User: The target is a bacterial ubiquitin Mut7-C domain-containing protein.

Target sequence: MLSFKRVRAVRVHLRGPRRETLELAGRRTVAQVLAELGIDPGTVLVIRGDELLTPDVVLGAEDEVEVRPVVSGG

Starting minibinder: NPPLPPRELRRRGYRPYVLEAVVDPRAPGARELIRLARRVAEEGARRLRALGYAAHVEADENVVTVAVYLPASLEAEVDRVADRVLNQ

Predicted complex (target, then binder):
């Protein structure tokens, strides 16, 4: 049985100096999300629940991630 | 719609509208169902594009997605049309 259902877009919570939540239509990799948002991937961690995501992970419907600044020694 | 950053689309009152069909990859005829889902999704996307919205069809192994940014005021109307067109 073929059925199309309305689903939630990718939800991205920016947790840096300015807190913001954005919703993105369609599927894309973590790397593509960061590029669309103008975020240098070397400056942030992308987290889904308790999982740190790599740039090649594909995000799709119902996914919810946090983008947090990297705190590093350097 | 011209390509715009997600923040600008949100500021202009556009919200993502996403429809998905998920096919069990273990089911008999799954490839044929995925092909059918893609054809139906492309027809839906063509209709949305005819209305002036930049709709996309995306497919991977067992998931077909129609994705578009729409004015939030149109979501309910598009829900009714999609229900009639894509799930008939």
């Amino acid at each position: 049985m073929l059925s199309f259902k309305r689903v939630r877009a990718v939800r991205v919570h920016l947790r840096g100096p300015r807190r913001e939540t954005l919703e993105l239509a369609g599927r894309r990799t973590v790397a593509q999300v960061l590029a669309e948002l103008g975020i240098d991937p070397g400056t942030v961690l992308v987290i889904r629940g308790d999982e740190l995501l790599t740039p090649d992970v594909v995000l799709g419907a119902e996914d919810e991630v946090e983008v947090r600044p990297v705190v590093s020694g350097g | 719609n011209p390509p715009l950053p997600p923040r600008e689309l949100r500021r202009r009152g556009y919200r993502p509208y996403v429809l998905e069909a998920v096919v069990d990859p273990r089911a008999p005829g799954a490839r044929e169902l995925i092909r059918l889902a893609r054809r139906v999704a492309e027809e839906g996307a063509r209709r949305l594009r005819a209305l002036g919205y930049a709709a996309h069809v995306e497919a991977d192994e067992n998931v077909v997605t129609v994705a578009v940014y729409l004015p939030a005021s149109l979501e309910a109307e598009v829900d009714r049309v999609a229900d009639r067109v894509l799930n008939q």

All structures and binding effects here are computed predictions, with no experimental measurements behind them. What does the binder substitution E42L do?

Model: Predicted binding is essentially unchanged. Position 42 lies in the binder's second helix, where neither glutamate nor leucine keeps a steady contact with the target. Trading a charge for a hydrophobic group probably matters little there. The starting design remains the current lead.

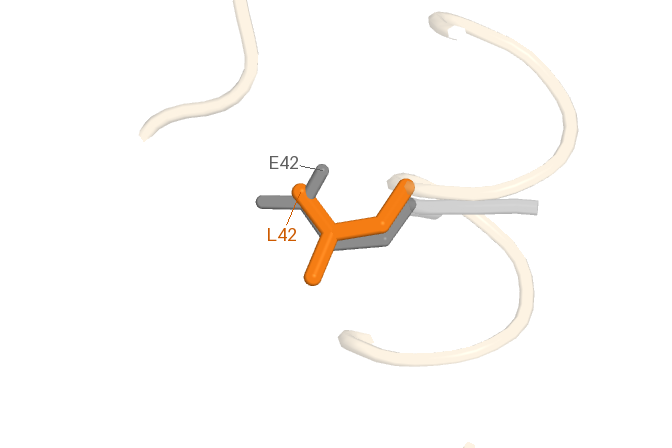
E42L is shown with the old side chain in gray and the new in orange; target residues, blue in close-ups, are too distant to appear here. Dashes in these pictures mark polar contacts in a single prediction; the description keeps to bonds found in a majority of the models.

User: What about P16H?

Model: Predicted binding is weaker, so proline stays. In the binder's first strand, P16 rests against target A9, E23 and A25. Histidine touches only E23 of these, adding a hydrogen bond to it. Other contacts rearrange, with binder E58 gaining a salt bridge to target R28 while the first helix loses packing against target L22 and L24. The compact proline ring seems to fit this surface better than a larger, polar one.

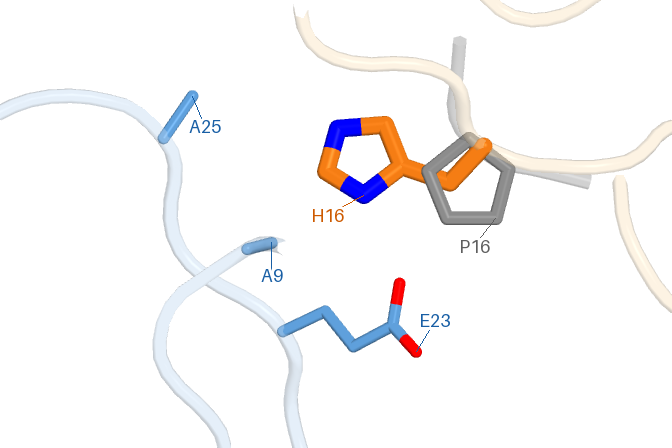
P16H appears beside target A9, E23 and A25, with the old binder overlaid on the new pose.

User: How does a candidate with E20F and E75Y fare?

Model: It shows a large predicted loss and is dropped. In the current lead, first-strand E20 forms a backbone hydrogen bond with target K5 and lies against target V7, while third-helix E75 makes a salt bridge with target R6. With both acids turned aromatic, the binder cannot be placed reliably, so its new contacts are unknown. Lost charge or added bulk could be responsible, at either position.

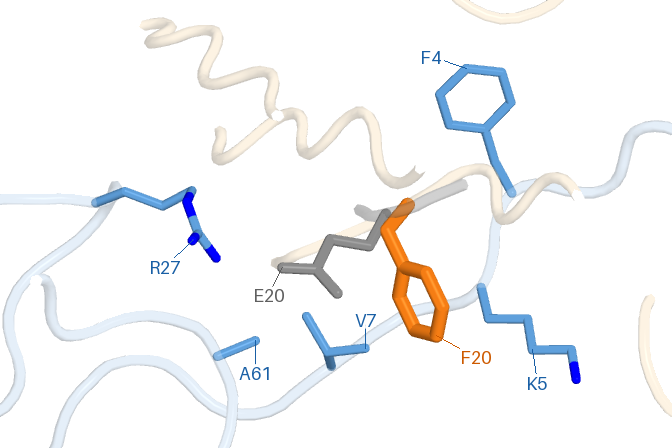
E20F is laid onto the earlier design's pose near target F4, K5, V7, R27 and A61.

User: And Y17P?

Model: The predicted effect is strongly negative, and the current lead stands. Binder Y17 leans on target R6 from within the first strand; the proline candidate has no trustworthy bound arrangement. Proline lacks a backbone NH and restricts backbone angles, so it may distort the strand just beside binder V18, which hydrogen-bonds to the target's backbone.

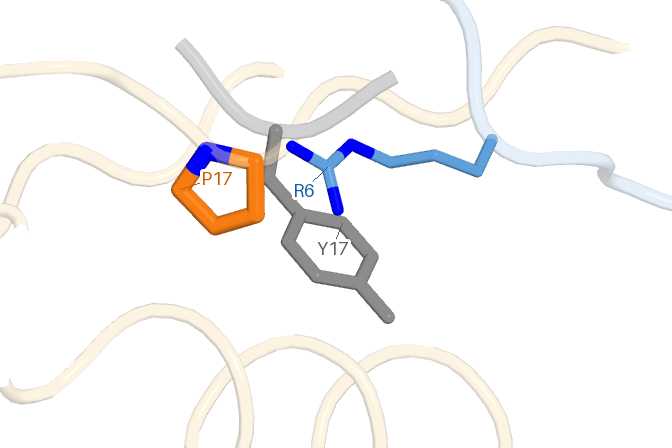
Y17P is shown next to target R6.

User: What happens with Y69T?

Model: This is a predicted loss, so tyrosine is retained. From the binder's third strand, Y69 contacts target L24 and A25 and hydrogen-bonds to the A25 backbone. Threonine only grazes A25, and binder N87 also loses its hydrogen bond to the backbone of target F4. Threonine has a hydroxyl too, but is probably too short to put it in the same place or replace the ring's surface.

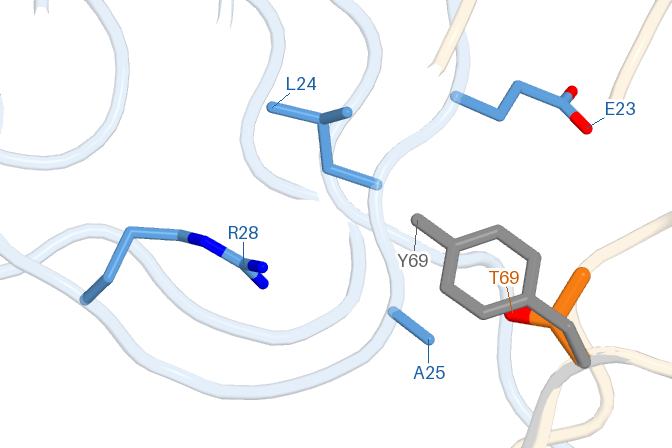
Y69T is drawn with target E23, L24, A25 and R28.

User: What is the effect of D60E?

Model: Predicted binding stays about level, and the substitution is not adopted. Either acid at this binder loop position forms a salt bridge with target R27, although nearby binder E58 loses contact with target G26. The flexibility of a loop and an arginine may let the charge pair absorb one extra methylene.

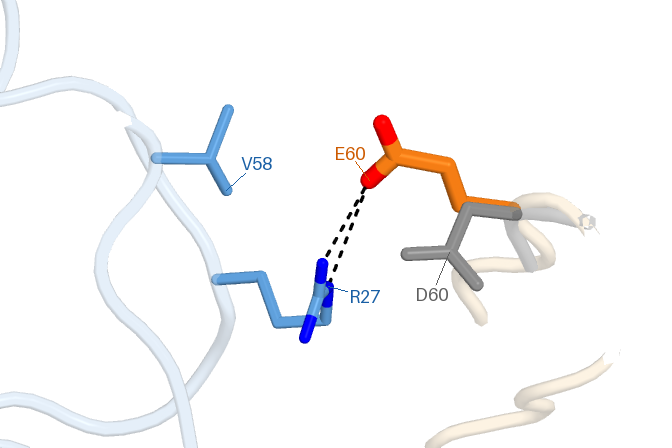
D60E appears with target R27 and V58.

User: How about V18A together with A21S?

Model: The pair weakens predicted binding and is set aside. Both sit in the binder's first strand. A18 preserves the backbone hydrogen bond to target V7 but gives up valine's packing against target V7 and A9. S21 touches target F4, as alanine does, and adds a hydrogen bond to the backbone of target S3. Lost hydrophobic contact plausibly outweighs that new bond, though the two effects cannot be separated.

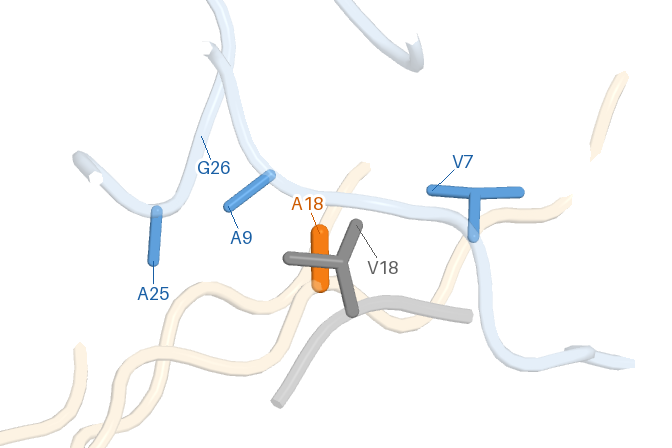
V18A is shown among target V7, A9, A25 and G26.

User: What does A37L do?

Model: The predicted effect is roughly neutral, leaving the current lead in place. In the binder's second helix, alanine touches target L2 and F4, whereas leucine touches only L2. Binder V22 and D24 gain backbone hydrogen bonds to target S3 and M1, but binder P16, L19 and L36 each lose a packing contact. These shifts may cancel out.

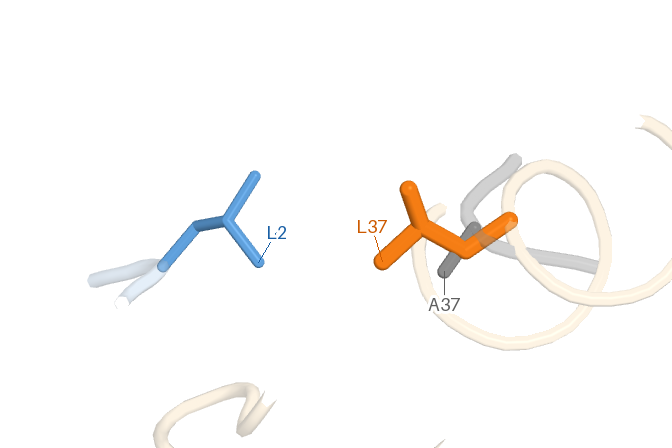
A37L sits beside target L2, with the old binder superimposed on the new pose.

User: And Y17E?

Model: Predicted binding is stronger, and this candidate becomes the current lead. Where the first-strand tyrosine simply lies against target R6, glutamate forms a salt bridge with it. Matching the arginine's positive charge is a plausible benefit, but the wider interface also shifts. Binder E58 gains a salt bridge to target R28 and binder R10 meets target L24, while binder R7 loses its salt bridge to target E20. The gain may therefore not be purely local.

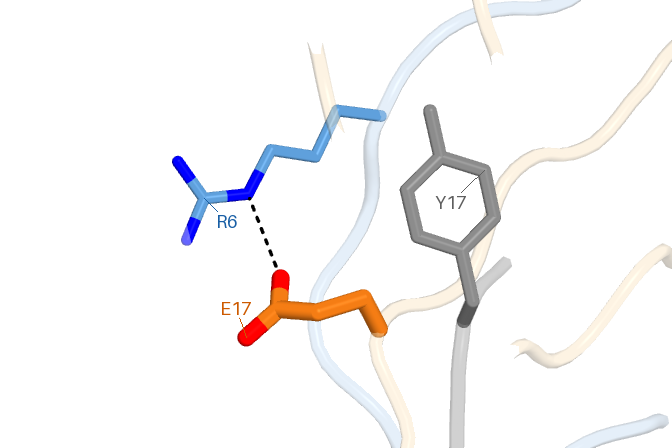
Y17E is shown next to target R6.

User: What comes of combining L36M and A67L?

Model: The predicted effect is negative, and neither is kept. In the binder's second helix, methionine contacts target L2 much as L36 does. In its third strand, leucine turns alanine's marginal contact with target A25 into fuller packing, but binder V18 loses its own contact with A25. Binder L33 also parts from target L2. The new side chains may displace existing contacts more than they add to them.

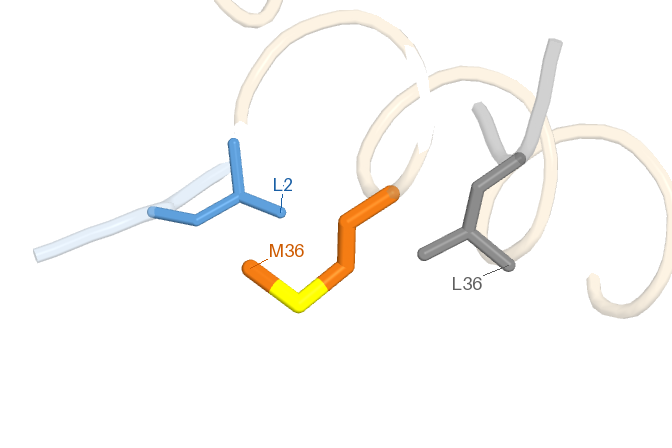
L36M is drawn beside target L2.

User: What about A67L alone?

Model: Predicted binding is again weaker, so alanine stays. This substitution is enough to cause a loss without L36M. Leucine presses against target A25, which alanine only brushes, and no other contact changes, so the contacts do not explain the result. One possibility is that this spot has room only for a small side chain.

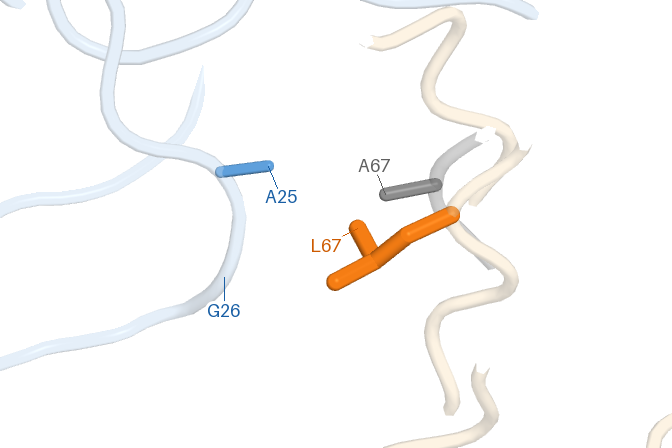
A67L appears with target A25 and G26.

User: How does N87E fare?

Model: There is no appreciable predicted change, and the current lead holds. In the binder's terminal loop, N87 touches target F4 and hydrogen-bonds to its backbone. Glutamate makes no lasting target contact. Since losing these interactions costs so little, they appear peripheral, as contacts near a mobile chain end often are.

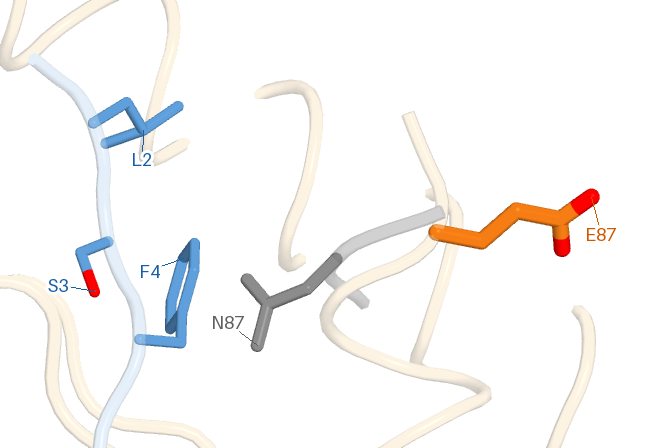
N87E is shown near target L2, S3 and F4.

User: And a candidate carrying E17L and V40A?

Model: Predicted binding is comparable, so the current lead keeps E17 and V40. Leucine replaces the salt bridge to target R6 with packing. In the binder's second helix, V40 contacts target L2 and F4, while alanine just skims F4. Meanwhile, binder P6 gains contacts with target L22, L24 and L37. Those may compensate, or the lost interactions may contribute little.

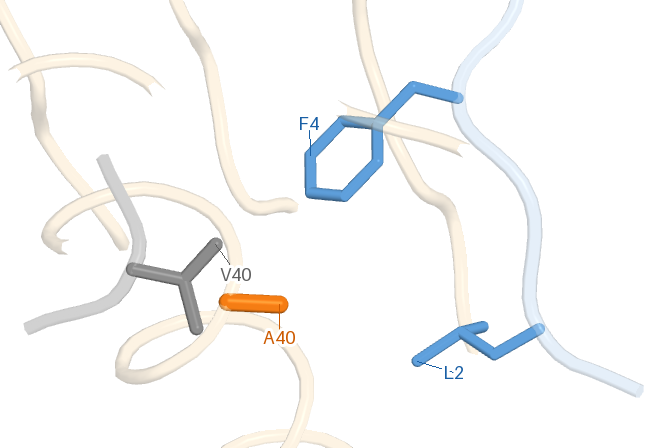
V40A is drawn with target L2 and F4.

User: What happens with L19W?

Model: It brings a predicted gain and joins Y17E in the current lead. Leucine in the binder's first strand contacts only target F4, whereas tryptophan spans target F4, K5 and R6, although binder D79 stops packing against R6. The broad indole ring probably suits this stretch because it can cover both an aromatic neighbor and the nonpolar portions of basic residues.

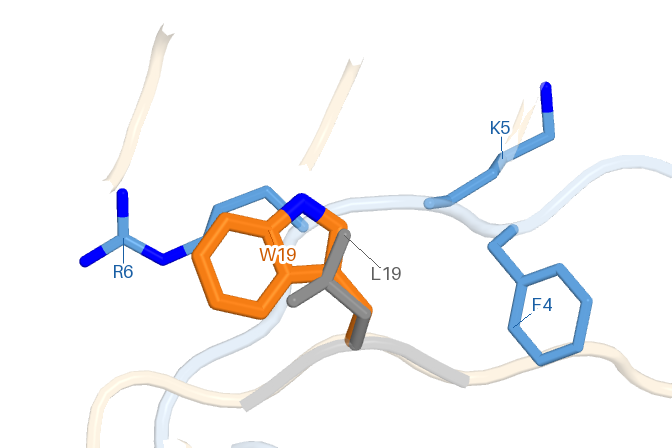
L19W lies alongside target F4, K5 and R6.

User: What does E20K do?

Model: Predicted binding is much weaker, and glutamate stays. Binder E20 pairs with the backbone of target K5 and touches target V7; with lysine, no dependable complex emerges. Lysine could in principle make the same backbone bond, which points to the side chain. Target K5 and R27 are nearby, so an acid may be needed to complement their positive charge. That also fits the loss with E20F and E75Y, but remains an inference.

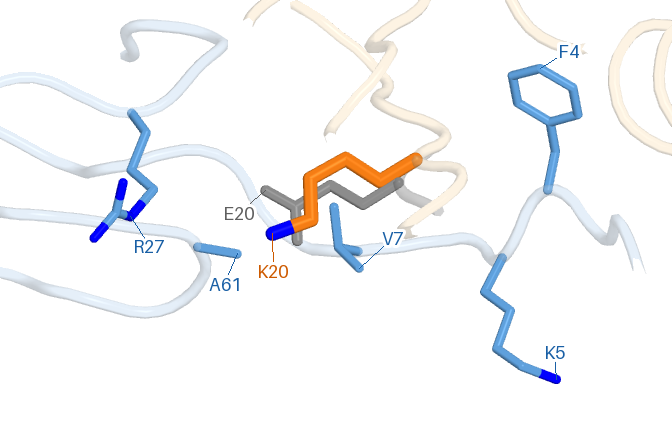
E20K is shown with target F4, K5, V7, R27 and A61.

User: How about L36I with D79E?

Model: Together they leave predicted binding much the same and are not carried forward. In the binder's second helix, isoleucine retains only a faint version of leucine's contact with target L2. In the third helix, glutamate preserves aspartate's salt bridge to target R6 and adds packing against it. The changes could offset each other, or both could be too conservative to matter.

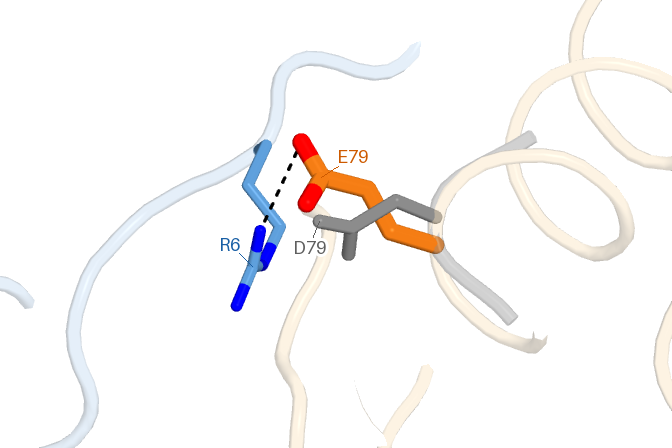
D79E appears beside target R6.

User: And A21F?

Model: Neither a clear gain nor a loss is predicted, so the current lead is unchanged. Alanine in the binder's first strand touches target F4, and phenylalanine reaches target L2 as well. There seems to be room for a ring here, but the extra hydrophobic contact brings no evident advantage.

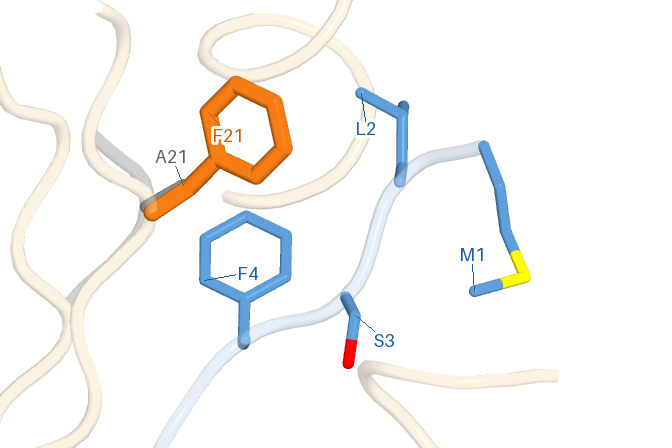
A21F is drawn with target M1, L2, S3 and F4.

User: What is the effect of A37G plus L74D?

Model: The predicted effect is positive, and both enter the current lead. In the binder's second helix, A37 contacts target L2, while glycine only lightly touches target L2 and F4. Binder loop position 74 has no persistent target contact as either residue. Elsewhere, binder A21 gains contact with target L2 and binder E75 forms a salt bridge with target R6, while binder E17 and V40 lose some packing. Glycine might let the target's N-terminus settle differently, and aspartate might favor the basic surface from a distance, but neither can be credited alone.

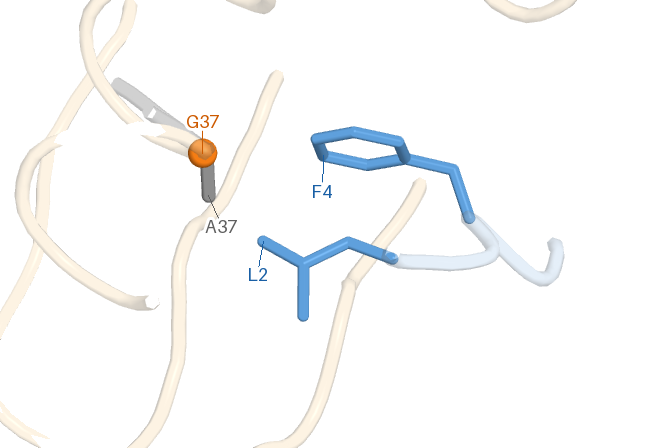
A37G is shown near target L2 and F4.

User: What about E17Y?

Model: Predicted binding hardly moves, so E17 stays. Restoring tyrosine exchanges the salt bridge to target R6 for packing. Binder D79 picks up a salt bridge with that arginine, and binder N87 regains its packing and hydrogen bond with target F4. Other acids may now satisfy R6 well enough that glutamate's earlier advantage disappears in this background.

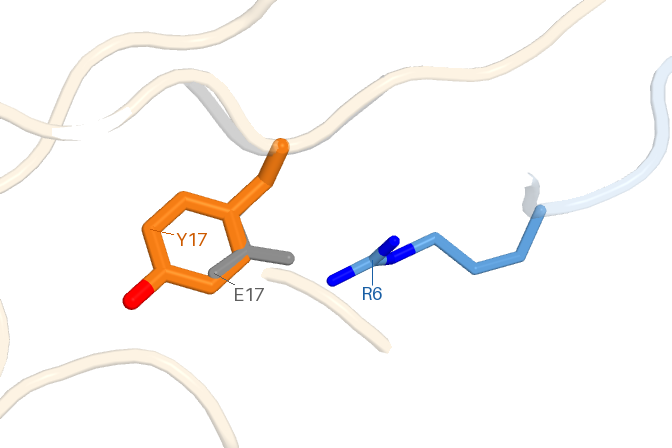
E17Y is shown next to target R6.

User: Which design comes out best overall, and what does this target want from a binder?

Model: The best carries Y17E, L19W, A37G and L74D. Its predicted binding is much stronger than that of the starting design, and its interface is modelled with confidence.

Final sequence: NPPLPPRELRRRGYRPEVWEAVVDPRAPGARELIRLGRRVAEEGARRLRALGYAAHVEADENVVTVAVYLPASDEAEVDRVADRVLNQ

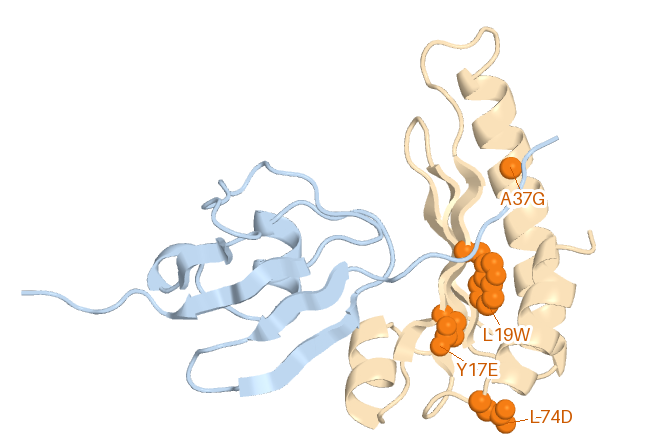
The whole final complex shows the target in pale blue and the binder in pale orange, with side chains that differ from the start as orange spheres.

The predictions favor a binder whose first strand pairs with the target's backbone, through binder V18 to target V7 and binder E20 to target K5. Along that strand, they prefer compact proline at 16, a broad aromatic at 19 and glutamate at 20. Valine's hydrophobic packing at 18 probably helps too.

Target F4 sits in a hydrophobic cradle of binder W19, A21, A41, V64, V66, V85 and L86. The target's arginines meet acids: R6 pairs with binder E17 and E75, R27 with binder D60, and R28 with binder E58. There is some latitude, since binder position 60 accepts either acid and 17 accepts tyrosine in the final background. Near target A25, the predictions favor tyrosine at binder position 69 and small alanine at 67. Binder G37 and D74 are supported only as a pair.

The binder changes to avoid are proline at 17, lysine and possibly phenylalanine at 20, histidine at 16, leucine at 67 and shortening 69 to threonine. Added bulk improves predicted binding at 19, makes little difference at 21 or 37 and weakens it at 67, so side-chain size is best matched to each site.